# Mutating a nanobody against a Cyanovirin-N domain-containing protein

The target is a Cyanovirin-N domain-containing protein from Aspergillus.

Target sequence: MSFQDSACNIYLDSDPGDTDRKTSLSATCNNDQGTGMTSQLKLDEALGNQDGRFSWDGQNFSNTARNVRLGMEQREPVLHAELKNESGEYTGSDTQLGEHVGNVDGQLRWNS

Starting nanobody, numbered sequentially along the chain: EVQLVESGGGLVQAGGSLRLSCVASGIIFEDASLAWYRQPPGNERDWVATIQGEQLFYADSVKGRFTVSRDNAKNTLYLQMNSLEPEDTATYYCWDQDNNIWGQGTLVTVSS

Predicted complex (target, then binder):
């Protein structure tokens, strides 16, 4: 199941870092007991940039991105960014997070 | 244009109950993501509860004692607080997540 079905306060957060830009997904997820748990997931661990498009099972998309934002269309979390392509130009790209992220007992996890 | 006004705070004995209200103008509450936060004296603002559509989320410290609800006809968010403890003493704020708008707060003091 997609994480947004049992989560609130879904937003993008930045990790403190002195070498690389990072984008984290933050949410308050209900655990199996019905208690809201704050959880974060580092999107750069699984999401990359391939020629100006988001690439799942990649990494570090944030290093070549700008205008990174999260949109919520009918409670569907969509990640938006401009990604640098092989020609050096930034092109708009979108990807749905709900297909790749779930809530396991109050914790954000990658869907297998 | 969006405004949130909390009311219902006051002094209450430990073990007592209190109902807070947050009246909104300039938005449609239906399906909005609305939350209660509290700031104890000398401390940071802490999340208390969220209502998002039909989903309810509670912090561990209040689960089972507090109930969040809303009345869409009155554009009002409620927090029913039962079994109050001195540790619940705080200024309570309502928050509209979609517009990132806070109310002014209402003080709740729980005496032993």
């Amino acid at each position: 199941m997609s994480f947004q079905d049992s989560a609130c306060n879904i937003y993008l957060d930045s990790d403190p870092g002195d070498t690389d830009r990072k984008t984290s997904l933050s949410a308050t997820c209900n655990n199996d007991q019905g208690t809201g748990m704050t959880s974060q997931l580092k999107l750069d661990e699984a999401l990359g940039n391939q020629d100006g498009r988001f690439s799942w099972d990649g990494q570090n998309f944030s290093n070549t991105a700008r205008n990174v934002r999260l949109g919520m269309e009918q409670r569907e979390p969509v990640l938006h960014a401009e990604l640098k392509n092989e020609s050096g130009e930034y092109t708009g790209s979108d990807t749905q997070l709900g297909e790749h992220v779930g809530n396991v007992d109050g914790q954000l996890r990658w869907n297998s | 244009e969006v405004q949130l006004v909390e009311s219902g705070g006051g002094l209450v004995q430990a073990g007592g109950s209190l109902r807070l209200s947050c009246v909104a103008s300039g938005i449609i509450f239906e399906d909005a993501s609305l939350a209660w936060y509290r700031q104890p004296p000398g401390n940071e603002r802490d999340w208390v509860a969220t209502i998002q559509g039909e989903q309810l989320f509670y912090a561990d410290s209040v689960k089972g004692r507090f109930t969040v609800s809303r009345d869409n006809a009155k554009n009002t968010l409620y927090l029913q607080m039962n079994s109050l403890e001195p540790e619940d003493t705080a200024t309570y704020y309502c928050w509209d997540q979609d517009n990132n708008i806070w109310g002014q707060g209402t003080l709740v003091t729980v005496s032993s």

Every structure and binding outcome here comes from computation rather than experiment.

## Step 1: D31S, Y58S and W95T

Are these mutations together predicted to be beneficial, detrimental or neutral? Detrimental, so the starting design remains the running best.

In the binder's CDR2, Tyr58 makes a backbone-to-backbone hydrogen bond with target Gly36, and serine keeps it. Binder position 31 grazes target Arg75 before and after, and position 95 has no lasting contact either way. Binder Lys63 even gains a hydrogen bond to the backbone of target Gln33. These contacts do not explain the loss.

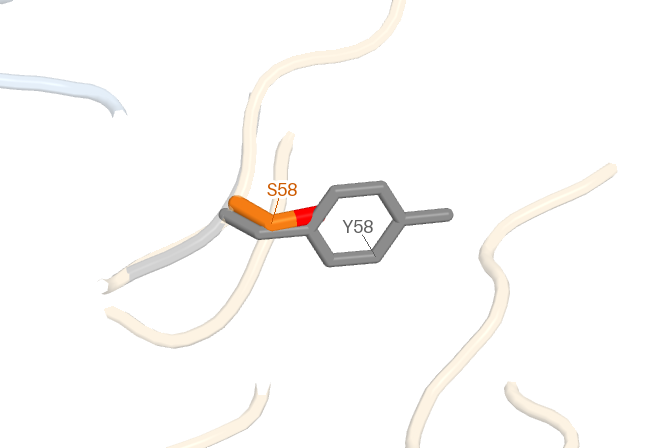
Y58S, with no target residue near enough to draw; close-ups show the old side chain in gray, the new one in orange and any target residues in blue. Throughout, dashed lines are the polar contacts of just the one model drawn; the text follows the consensus of the predictions, so the two can differ.

## Step 2: T50D, L56Y and F57I

Is this trio a predicted upgrade over the running best? No, it is a large downgrade and is dropped.

All three sit in CDR2. Thr50 rests against target Cys8, the Leu56 backbone hydrogen-bonds to target Asn30, and Phe57 covers target Ser6, Ala7, Cys8 and Asn30. The variant cannot be placed reliably on the target. Burying a charge at position 50 could be costly, but no mutation can be singled out.

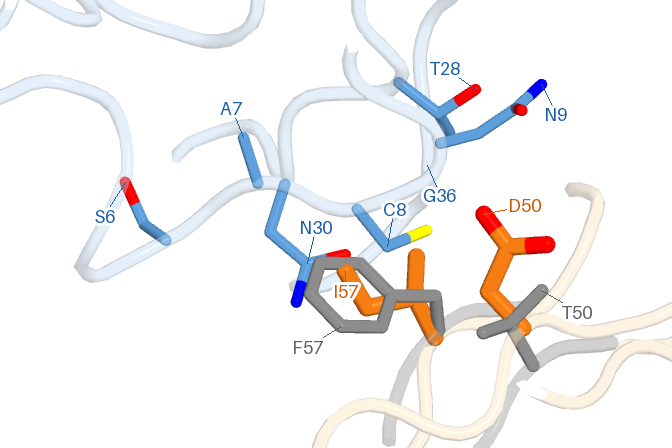
F57I and T50D overlaid on the earlier pose, near target Ser6, Ala7, Cys8 and Asn30.

## Step 3: Y58R

What does Y58R do to the modelled strength of the complex? It weakens it, so Tyr58 stays.

As with serine, the backbone bond to target Gly36 survives and binder Lys63 gains a bond to target Gln33. The tyrosine ring may help support the binder's own strand, though the contacts reveal no cause.

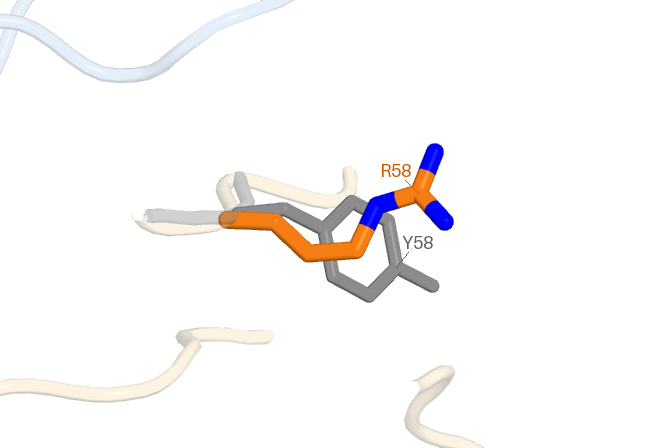
Y58R, with no target residue close enough to appear.

## Step 4: F57L

Which direction does predicted binding move with F57L? Sharply downward, and the running best is unchanged.

Leucine is hydrophobic, but it lacks the broad, flat face that Phe57 lays across target Ser6 to Cys8 and Asn30. No dependable binding pose emerges, which suggests that the starting design relies on that coverage.

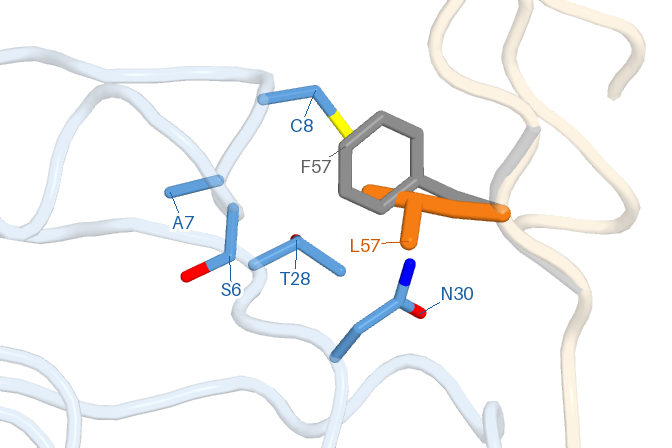
F57L overlaid on the earlier pose, beside target Ser6, Ala7, Cys8, Thr28 and Asn30.

## Step 5: E54K, Q55R and D98Y

In what direction, if any, would these mutations move computed binding? Far downward, so they are discarded.

Of the three binder residues, only Gln55 has a consistent contact, a hydrogen bond to the backbone of target Asp5. The variant's placement is uncertain. Losing that bond may matter, as may the strong shift toward positive charge.

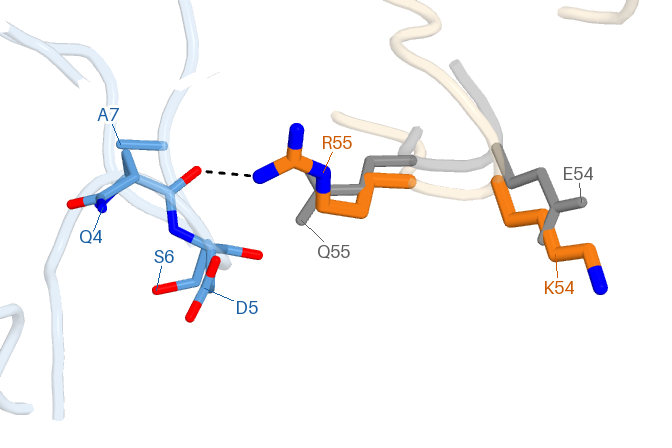
Q55R and E54K with target Gln4, Asp5, Ser6 and Ala7.

## Step 6: A32K, T50W and Q52W

Is the predicted effect of this set beneficial, detrimental or neutral? Strongly detrimental, and none of it is kept.

Binder Thr50 and Gln52 both lie against target Cys8, and Gln52 hydrogen-bonds to the backbone of target Ala7. Ala32, in CDR1, makes no stable contact. The variant finds no convincing fit, plausibly because two tryptophans crowd a patch that smaller side chains already reach.

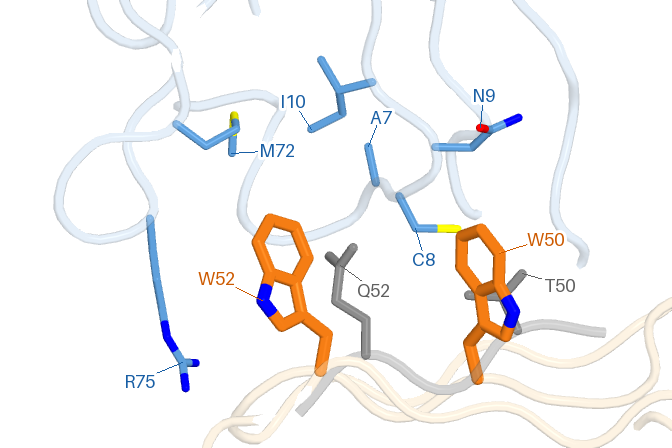
Q52W and T50W with target Ala7, Cys8, Asn9, Ile10, Met72 and Arg75.

## Step 7: F57W

Is F57W expected to be an upgrade for binding? No, it is a steep downgrade, and Phe57 stays.

Tryptophan keeps an aromatic face for the patch around target Cys8 and Asn30, yet the model cannot settle on a pose. Aromatic character alone seems insufficient, and the larger ring may fit poorly among its present neighbours.

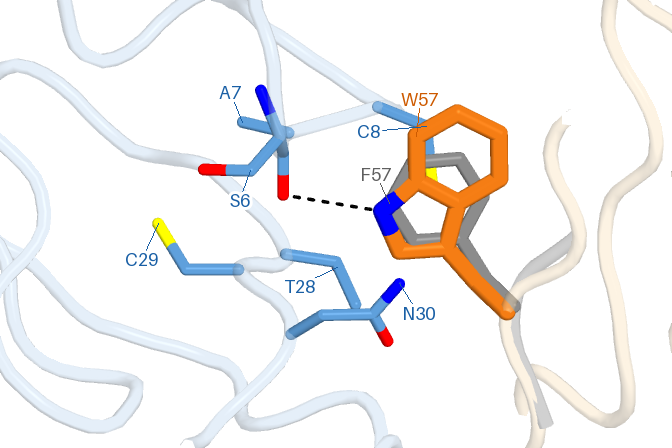
F57W with target Ser6 to Cys8 and Thr28 to Asn30.

## Step 8: F57H

What does F57H do to the predicted strength of the complex? It weakens it greatly and is set aside.

Histidine is smaller and more polar than phenylalanine, and it too leaves the pose unresolved. Covering target Ala7 and Cys8 may take its ring nitrogens out of water without supplying hydrogen-bond partners.

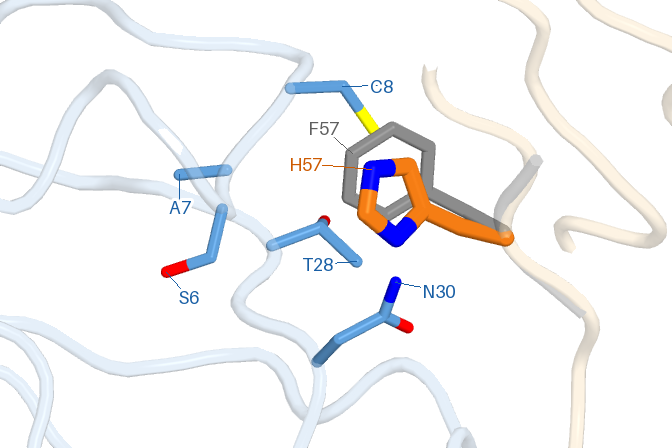
F57H overlaid on the earlier pose, near target Ser6, Ala7, Cys8, Thr28 and Asn30.

## Step 9: T50A

Which way does computed binding move with T50A? Downward, so Thr50 is retained.

Alanine removes the hydroxyl and methyl groups from a side chain that touches target Cys8, and the binder's placement becomes doubtful. Since this mutation comes alone, it suggests that threonine's small branched shape is useful here.

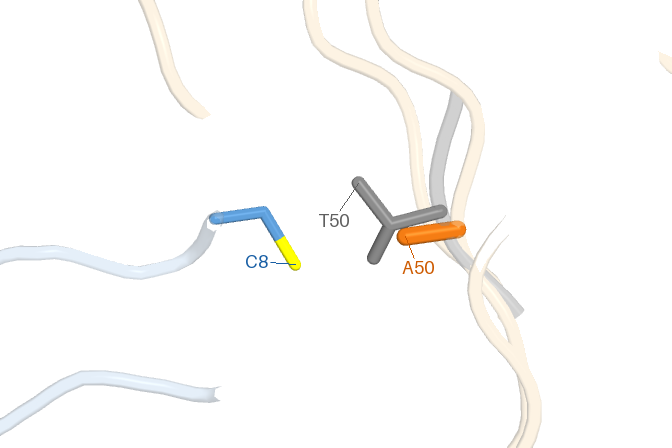
T50A beside target Cys8.

## Step 10: F57S

In what direction, if any, would F57S move predicted binding? A long way down, leaving the starting design as the running best.

Serine offers almost none of the nonpolar surface that Phe57 presents to target Ser6 to Cys8 and Asn30. No trustworthy pose results, probably because that patch is left unfilled.

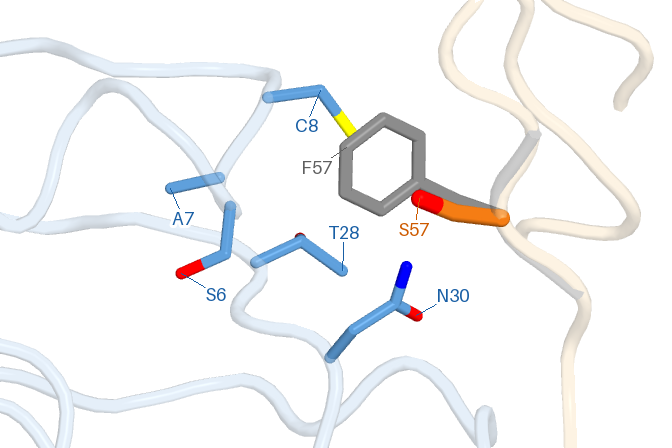
F57S overlaid on the earlier pose, with target Ser6, Ala7, Cys8, Thr28 and Asn30.

## Step 11: A32W, Q52M and F57L

Is this combination predicted to be beneficial, detrimental or neutral? Beneficial, and it becomes the running best.

Binder Met52 gives up glutamine's hydrogen bond to target Ala7 and its contact with Cys8, and instead lays a flexible, nonpolar chain against target Ser6 and Ala7. Binder Leu57 touches only target Asn30, while Trp32 just brushes target Arg75. In the framework, Tyr37 gains a hydrogen bond to target Asn9, and Trp47 now reaches target Cys8. Binder Gln55 trades its bond to target Asp5 for packing against Ser6.

F57L alone is very damaging in step 4, so its companions evidently change what position 57 needs. Perhaps the binder settles differently, with Trp47 taking over the coverage of target Cys8. The gain belongs to the three mutations together.

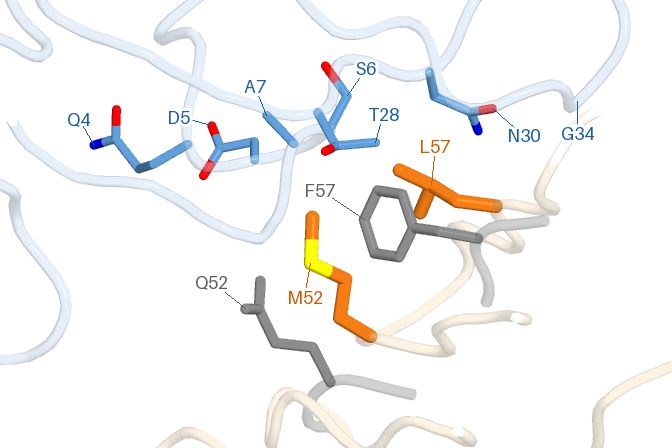
F57L and Q52M with target Gln4 to Ala7, Thr28, Asn30 and Gly34.

## Step 12: F29L, L56F and L57W

Do these mutations upgrade predicted binding over the running best? No, they are a sideways move and are not carried forward.

Binder Trp57 spreads over target Ser6, Ala7, Cys8, Asn30 and Gly34 and hydrogen-bonds to the backbone of target Thr28. However, binder position 56 loses its backbone bond to target Asn30 and only skims that residue and Gly34. Binder Met52 exchanges target Ala7 for Asp5, Gln55 regains its bond to target Asp5, and position 29 in CDR1 still makes no regular contact.

Gains and losses may cancel. Tryptophan at position 57 is tolerated in this setting, unlike in step 7.

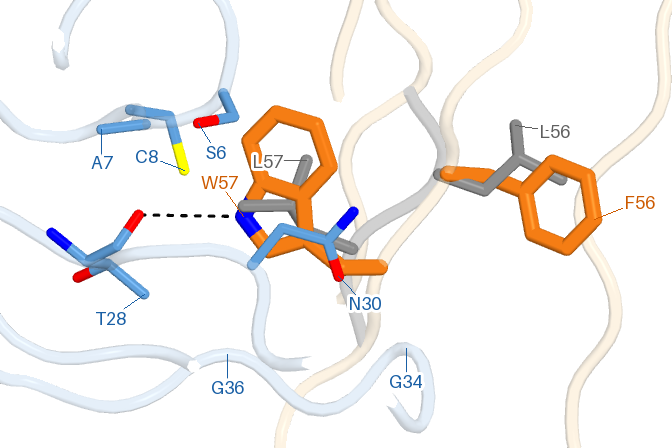
L57W and L56F with target Ser6 to Cys8, Thr28, Asn30, Gly34 and Gly36.

## Step 13: L57I

What does L57I do to the computed strength of the complex? It strengthens it, and Ile57 joins the running best.

Isoleucine keeps leucine's contact with target Asn30 and adds target Ala7. The two side chains are the same size, but isoleucine branches nearer the backbone, which may suit this surface and favor an extended strand. Its presence in the unsuccessful trio of step 2 shows how little a combined result can say about one member.

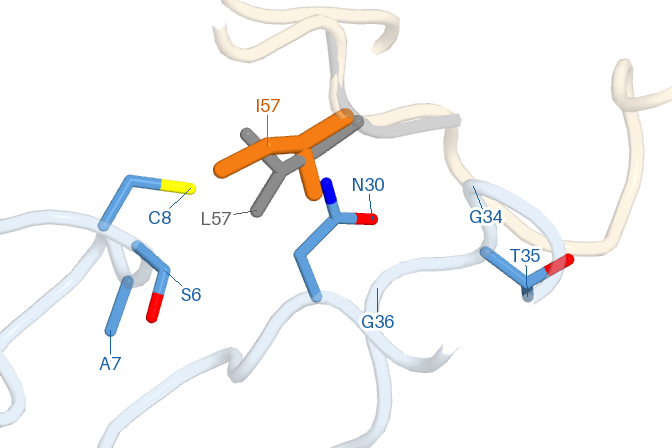
L57I with target Ser6 to Cys8, Asn30 and Gly34 to Gly36.

## Step 14: Y58D

Which direction does modelled binding take with Y58D? Downward, so the running best keeps Tyr58.

The backbone at this position pairs with target Gly34 and Gly36 before and after, while binder Met52 shifts from target Ser6 to Asp5. Both a positive and a negative replacement fare worse with the backbone bonds intact, which points to some benefit of tyrosine that the contacts do not capture.

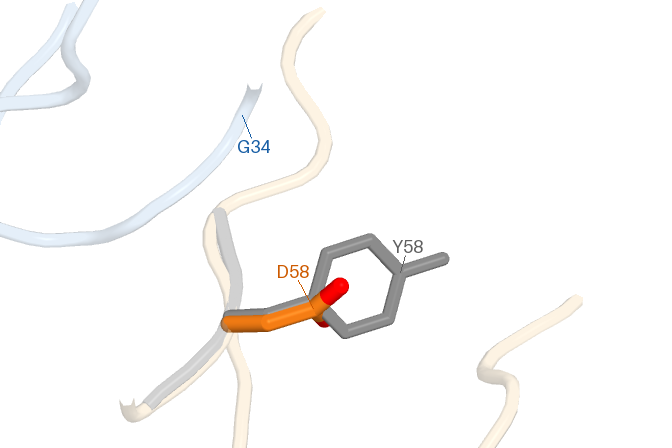
Y58D beside target Gly34.

## Step 15: Q55R

In what direction, if any, is Q55R expected to move binding? Steeply downward, and it is rejected.

In the running best, Gln55 leans on target Ser6 and hydrogen-bonds to target Asn30. With arginine, no clear pose is found. A longer, charged side chain may not fit where the neutral amide does, which could also contribute to the loss in step 5.

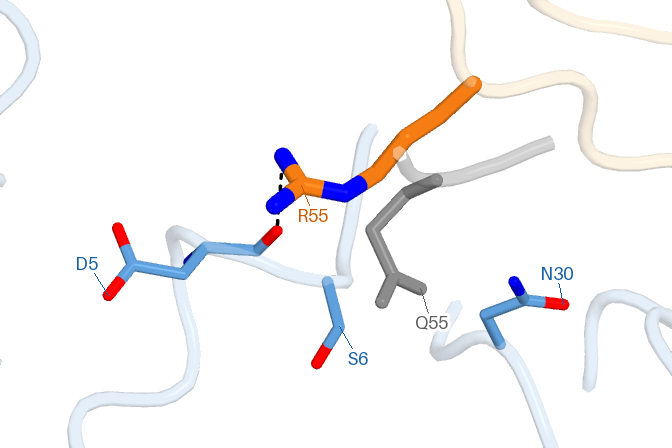
Q55R with target Asp5, Ser6 and Asn30.

## Step 16: D31P, Y58R and D98I

Beneficial, detrimental or neutral: what is predicted for this set? It is strongly detrimental and is not adopted.

In the running best, Asp31 in CDR1 and Asp98 in CDR3 both form salt bridges with target Arg75, and Asp31 adds a backbone hydrogen bond. Pro31 merely rests against that arginine, and Ile98 has no persistent contact. Binder Arg58 preserves the pairing with target Gly34 and Gly36. Removing the acidic partners probably hurts, although Y58R is already unfavorable alone in step 3 and neither aspartate is tested separately.

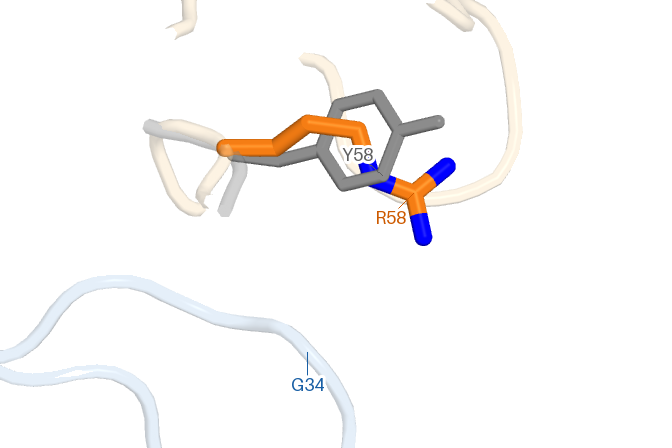
Y58R beside target Gly34.

## Step 17: I57S

Is I57S a predicted upgrade over the running best? No, it is a major downgrade, and Ile57 stays.

Serine removes the hydrophobic bulk that meets target Ala7 and Asn30, and the binder can no longer be placed with confidence. As in step 10, a small polar residue seems unable to fill this site.

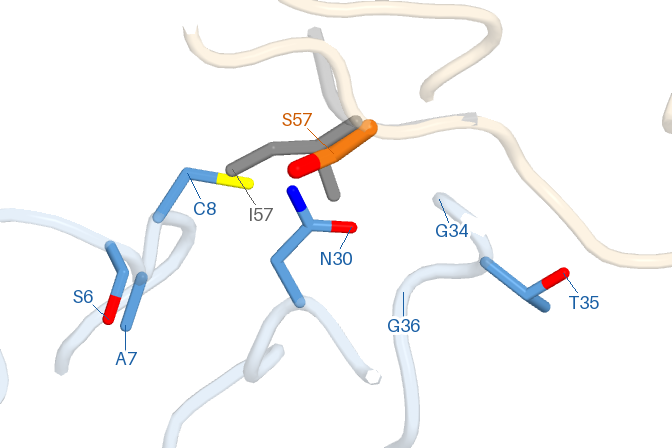
I57S overlaid on the earlier pose, with target Ser6 to Cys8, Asn30 and Gly34 to Gly36.

## The resulting design and what the target favors

The best design overall comes from step 13. It carries A32W, Q52M and F57I relative to the start and is predicted to bind far better.

Final sequence: EVQLVESGGGLVQAGGSLRLSCVASGIIFEDWSLAWYRQPPGNERDWVATIMGEQLIYADSVKGRFTVSRDNAKNTLYLQMNSLEPEDTATYYCWDQDNNIWGQGTLVTVSS

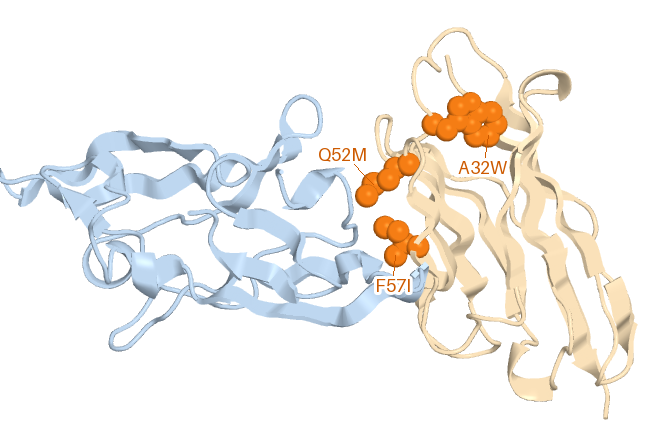
The whole final complex, with the target in pale blue, the binder in pale orange and the side chains that differ from the start as orange spheres.

The predictions favor an interface centred on CDR2, with compact hydrophobic packing near target Ser6 to Cys8 and Asn30. The best arrangement has small, branched Thr50, flexible Met52 and Ile57, alongside a neutral Gln55 that hydrogen-bonds to target Asn30. Binder Trp32 accompanies them, but its own contribution is unknown. The binder's backbone matters too: Leu56 bonds to target Asn30, and position 58, best left as tyrosine, pairs with target Gly34 and Gly36.

Around this core, the favored design uses framework Trp47 against target Cys8, Thr28 and Gly36, and Tyr37 to bond with target Asn9. Framework Asp60 and Lys63 lie along target Gln33 to Thr35. Acidic side chains at binder positions 31 and 98 complement target Arg75.

The predictions argue against serine or histidine at binder position 57, arginine at 55, alanine at 50 and charged replacements for Tyr58. Combinations that put tryptophans at both 50 and 52, or remove both acidic partners of target Arg75, also fare poorly. The preferred hydrophobic shape at position 57 depends on the rest of the binder, so it is best judged together with positions 32 and 52.